Biochemist: This site on Protein yippee-like mixes lysines and arginines with exposed nonpolar side chains and strand backbone. How can a small binder cover such a surface and make up for the water it displaces?

The target sequence is: MGRLYLDYLEGNNIFTCTTCQVHLTSYNELISKAFKGRHGKAYLFNSVINITCGPIEERILLSGKHQVSDILCKKCHTVLGWKYDRAFEESQKYKEGKFILEKAQLKKQHWTY

The starting minibinder, 88 residues long, is: NEARRIIRYYRRQIRRYERKIRRIERRIFRRFLRVVRREGLNYGPREIRRNFAYYMADWDLEIKQALDEMNEAEDELEQFEEYVEQNQ

Predicted starting complex, target first:
């Protein structure tokens, strides 16, 4: 029987999976809120934990060709958003290695306003 | 009272931005469908929804500006609502 190994973030302003509450990332990792996802607003993050990545696929974006992979919650397997694996246009390179999480899939924990 | 008036003001502004974003989104969606047809991509409804999300995500300066403004208003509303709860 395989064991599920989950990491945990310390401190405040943590984003968790709304379905299963595993830790995903924190406000400190937030790069931009000015994104759209499949189900509304989406956020770009520098790093995310407790996820698995689907296959890398090439997609035509309006900003140019990219390679992306869906990201899923490691525990509940909910599709959370995607990872930008490669950007072919120089102006889009800042997204490489970064993660889109859909806001509808996020819950705030220990949030300070 | 004044708290209710402030909350209604922010909610009205957020709805205005949501409508603007939906109009932009519909325009981009029509363009996306033309790209799908032109490229000979045999997408069903699920693939259209998935790939449209990638297509429009962050390229349009106008939608980014509208999203930034809406996010600001939502953040201000959240902060104000928390303040009201703490002072009740």
């Amino acid at each position: 029987m395989g064991r599920l190994y989950l990491d945990y973030l310390e401190g405040n302003n943590i984003f968790t999976c709304t379905t299963c509450q595993v830790h995903l990332t924190s406000y400190n990792e937030l790069i931009s809120k000015a994104f759209k996802g499949r189900h509304g607003k989406a956020y770009l993050f520098n790093s995310v934990i407790n996820i698995t990545c689907g296959p890398i696929e090439e997609r035509i974006l309006l900003s140019g060709k990219h390679q992306v992979s869906d990201i899923l919650c490691k525990k509940c397997h909910t599709v959370l958003g995607w990872k930008y694996d490669r950007a072919f246009e120089e102006s889009q390179k800042y997204k490489e290695g970064k993660f889109i999480l859909e806001k509808a899939q996020l819950k705030k924990q220990h949030w300070t306003y | 009272n004044e708290a209710r008036r402030i909350i209604r003001y922010y909610r009205r502004q957020i709805r205005r931005y949501e409508r603007k974003i939906r109009r932009i989104e519909r325009r981009i969606f029509r363009r996306f469908l033309r790209v799908v047809r032109r490229e000979g991509l045999n997408y069903g409804p699920r693939e259209i929804r998935r790939n449209f999300a990638y297509y429009m995500a962050d390229w349009d300066l106008e939608i980014k500006q509208a999203l930034d403004e809406m996010n600001e208003a939502e953040d201000e509303l959240e902060q104000f609502e928390e303040y009201v709860e703490q002072n009740q």

Structural biologist: We can compare each mutant with the parent sequence, meaning the best design so far. All the structures are computed models, and the binding outcomes are predictions drawn from them, not measurements.

Biochemist: What happens to binding when the binder carries W59V and L67N?

Structural biologist: It is predicted to deteriorate. In the parent sequence, loop residue W59 rests against target L62 and S63, while L67 in helix 3 covers target A34, F35, K36 and K41. The mutant cannot be placed reliably. Lost nonpolar packing is a plausible cause, but neither edit can be blamed alone.

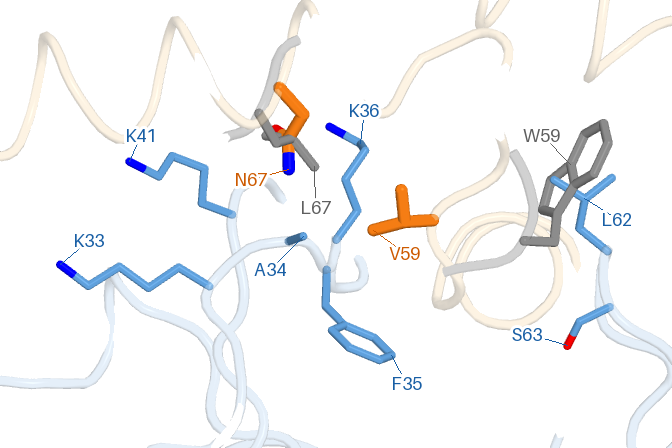
W59V and L67N near target A34, F35, K36, K41, L62 and S63, with old side chains gray, new ones orange and target residues blue. Each close-up shows one of several predicted models, with close polar atoms joined by dashes; the description keeps to bonds found in a majority of the models.

Biochemist: Is the E82Q mutant a stronger binder?

Structural biologist: No, it is predicted to bind about as well. Glutamate and glutamine at this helix 3 position both lie against target Y113, so the charge seems dispensable. The parent sequence stays.

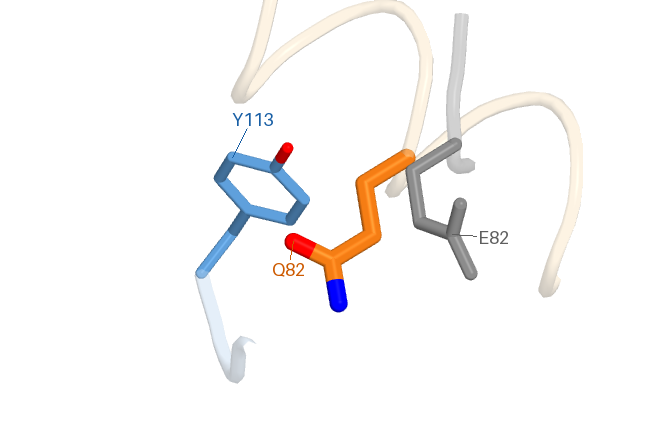
E82Q beside target Y113.

Biochemist: What would you anticipate from M56S?

Structural biologist: A predicted improvement. The loop methionine leans on target K36, whereas serine forms a hydrogen bond with it. A small polar group may suit that lysine's surroundings better than a long nonpolar one. M56S is carried forward.

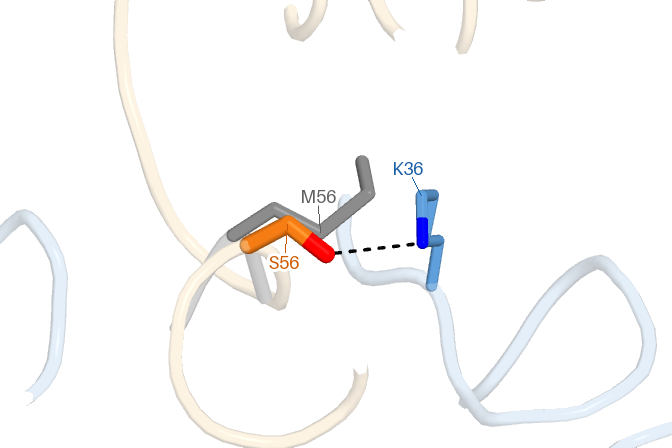
M56S beside target K36.

Biochemist: Would E25W be a step backward?

Structural biologist: Yes, modelled binding worsens. E25 in helix 1 forms a salt bridge with target K36. Tryptophan still touches the lysine but offers no countercharge, which probably explains the decline. Binder Y54 also loses contact with target L61.

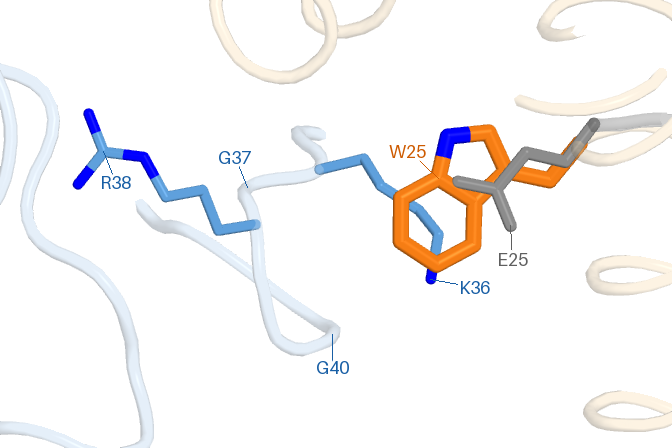
E25W with target K36, G37, R38 and G40.

Biochemist: Does E74K bind more tightly or more loosely than the parent sequence?

Structural biologist: Far more loosely, by prediction. E74 in helix 3 forms salt bridges with target K41 and K103. The mutant has no trustworthy bound arrangement, but I infer that a lysine here turns attraction into repulsion.

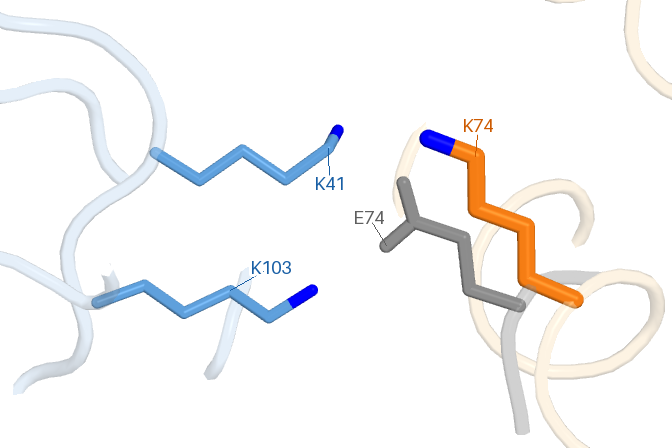
E74K with target K41 and K103.

Biochemist: What happens with N51D?

Structural biologist: Predicted binding stays level, so N51 remains. In helix 2, its hydrogen bond to target R59 becomes a salt bridge. Binder E78 gains a hydrogen bond to target Y113, while binder R50 loses its salt bridge to target D70. These changes may cancel.

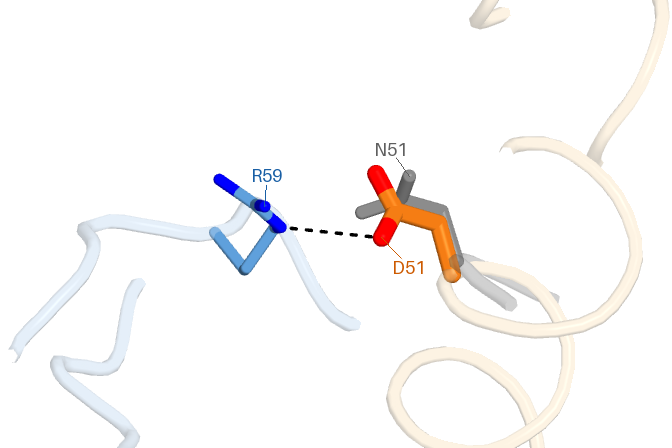
N51D beside target R59.

Biochemist: Is A57V a stronger binder?

Structural biologist: No, it is predicted to be weaker. Loop residue A57 touches target W82 and makes a backbone hydrogen bond with the backbone of target K36. Valine contacts target F35 and W82 but loses that bond, perhaps because its branched side chain holds the backbones apart.

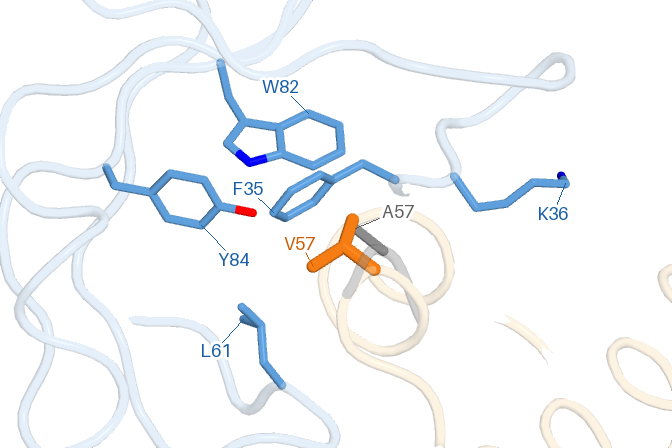
A57V among target F35, K36, L61, W82 and Y84.

Biochemist: What would you expect from M70S together with E82A?

Structural biologist: A computed improvement, and both helix 3 edits are kept. M70 only rests against target K41, whereas serine hydrogen-bonds to it. Alanine at 82 still touches target Y113. The binder also shifts, bringing its I28 and F32 onto target L62 and its L41 onto target I60. The new bonding may help, but I cannot separate the edits' contributions.

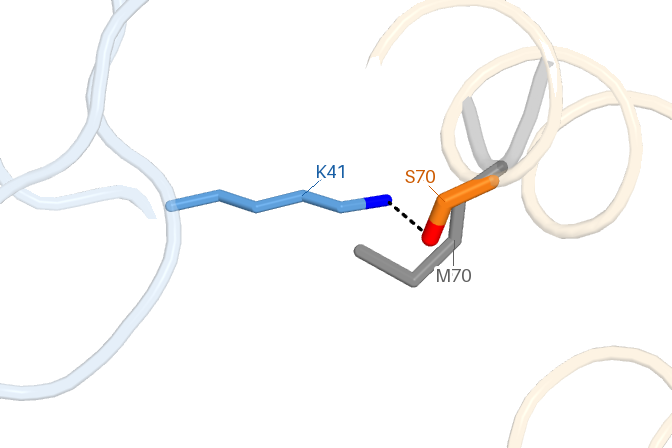
M70S beside target K41.

Biochemist: Would N51E set the binder back?

Structural biologist: No, the prediction is more like standing still. Glutamate adds a salt bridge to the existing contact with target R59, but the binder moves and its R50 loses a salt bridge with target E57. As with aspartate, there is no net gain, and the edit is left out.

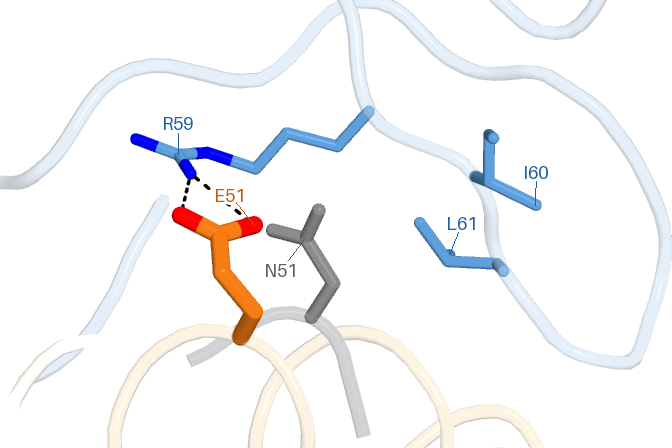
N51E with target R59, I60 and L61.

Biochemist: With I28L and I63M, is binding tighter or looser?

Structural biologist: Tighter in the models, so both enter the parent sequence. In helix 1, leucine only grazes target L62, which isoleucine sat against. Position 63 in helix 3 has no consistent target contact before or after. Elsewhere, binder Y54 and S56 gain hydrogen bonds to target Y84 and Y94, respectively, but the edited residues' own contacts do not explain the gain.

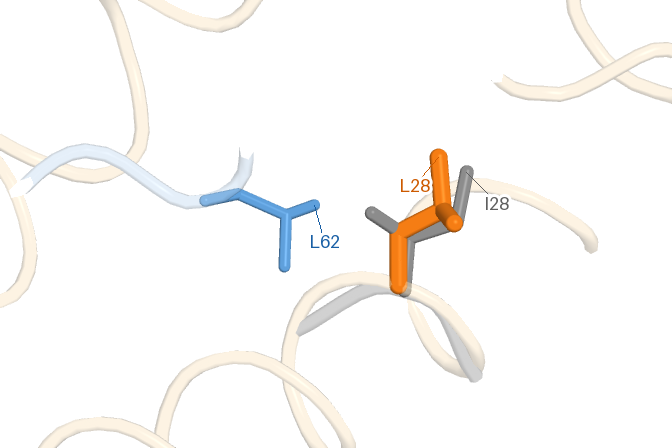
I28L near target L62.

Biochemist: What happens when the binder carries R31F?

Structural biologist: Binding is expected to stay level. R31 in helix 1 already lies against target L62, presumably through the hydrocarbon part of its side chain. Phenylalanine keeps that contact without evident benefit.

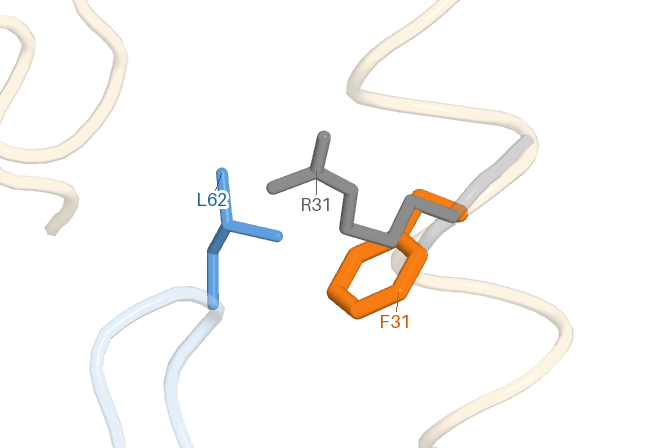
R31F beside target L62.

Biochemist: Is R31V a stronger binder?

Structural biologist: No, predicted binding is again about the same. Valine also reaches target L62, suggesting that this position tolerates quite different shapes, charged or neutral. R31 stays.

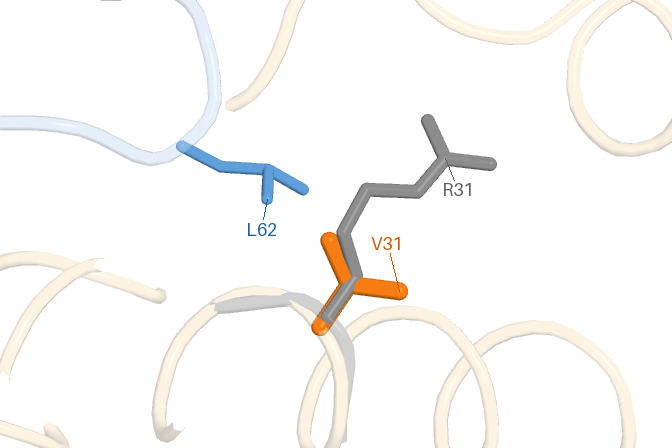
R31V beside target L62.

Biochemist: What outcome would you anticipate for L67F with S70L?

Structural biologist: A predicted decline. Phenylalanine at 67 keeps contact with target K41 but trades target A34 for K36. Leucine at 70 touches K41 without serine's hydrogen bond. That fits a preference for a small polar residue at 70, although the bulkier ring at 67 could also be responsible.

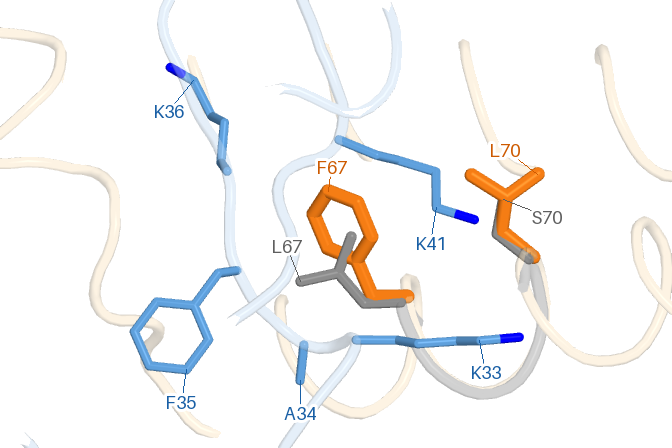
L67F and S70L with target K33, A34, F35, K36 and K41.

Biochemist: Would L28F with N51R be a step backward?

Structural biologist: Yes, computed binding worsens. Phenylalanine makes fuller contact with target L62, but arginine puts a positive charge next to target R59 and loses asparagine's contact with target L61. Binder L41 and Y43 also lose their hold on target I60. Repulsion is a reasonable suspect, though neither edit appears alone.

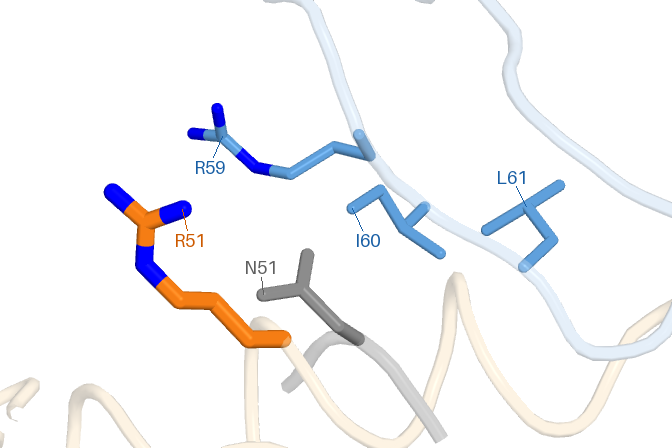
N51R with target R59, I60 and L61.

Biochemist: Does L28I with W59I bind more tightly or more loosely?

Structural biologist: More tightly, according to the prediction, and both edits are kept. Position 28 returns to isoleucine and still only brushes target L62. I59 retains tryptophan's contact with L62 but gives up target S63. Meanwhile, binder A53 gains a backbone hydrogen bond with target R38 and contact with target W82. A smaller residue at 59 might let the loop settle, but that is uncertain: valine there accompanies a decline when paired with L67N.

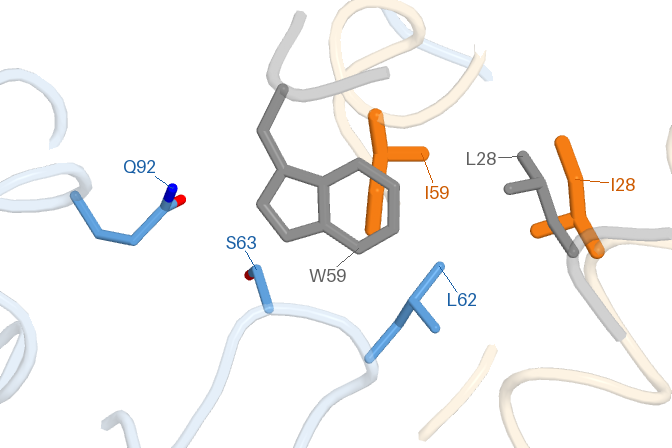
W59I and L28I with target L62, S63 and Q92.

Biochemist: What happens to binding with N71Q?

Structural biologist: It is predicted to deteriorate sharply. N71 in helix 3 hydrogen-bonds to target K41 and the backbone of target K33. Glutamine bonds to target Y43 instead, and the binder shifts, pulling its F32 off target L61 and L62. The amide is the same, so the extra methylene probably spoils the geometry.

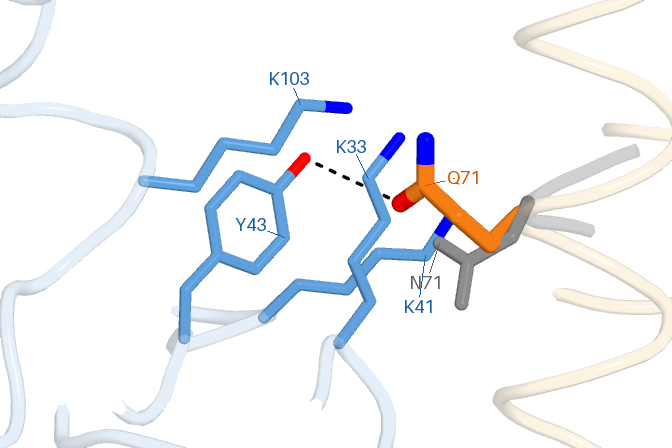
N71Q with target K33, K41, Y43 and K103.

Biochemist: Which design is best overall?

Structural biologist: The one carrying M56S, W59I, I63M, M70S and E82A. It is predicted to bind far better than the start, with a confidently modelled interface.

Its sequence is: NEARRIIRYYRRQIRRYERKIRRIERRIFRRFLRVVRREGLNYGPREIRRNFAYYSADIDLEMKQALDESNEAEDELEQFEAYVEQNQ

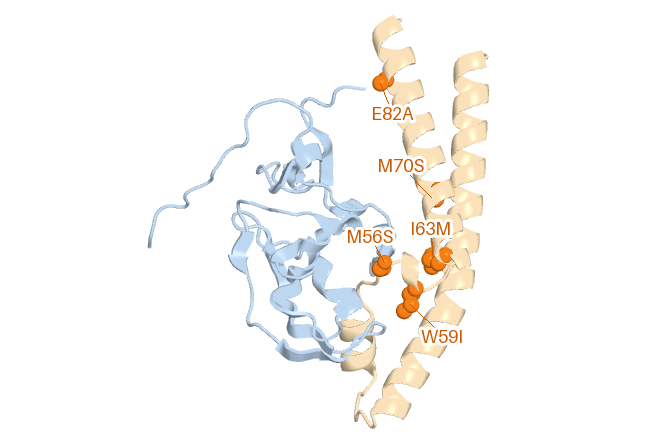
The whole final complex, with the target pale blue, the binder pale orange and side chains that differ from the start as orange spheres.

Biochemist: What does this target want from a binder?

Structural biologist: The predictions favor acidic side chains facing its lysines: binder E25 at target K36, and especially E74 at target K41 and K103. Binder D75 and E78 similarly meet target K33 and K108, though no mutant probes them. Near target K41, short hydrogen-bonding residues are favored, clearly asparagine at binder position 71 and more tentatively serine at 70, with leucine retained at 67.

In the final model, binder A53, Y55 and A57 pair backbone to backbone with target R38, K36 and A34, respectively, while binder Y54 lies against target W82 and hydrogen-bonds to target E102. Small residues are favored at 56 and 57 in this loop, although S56 ends up against target F35 rather than K36. Binder F32, L41 and I59 provide nonpolar cover for the target's I60, L61 and L62 patch.

Binder positions 31 and 82 appear tolerant, and an acid at 51 brings no net gain. The predictions argue against reversing the charge at 74, lengthening 71, swapping the acid at 25 for a bulky ring or branching at 57, and, less certainly, against placing a positive charge at 51 beside target R59.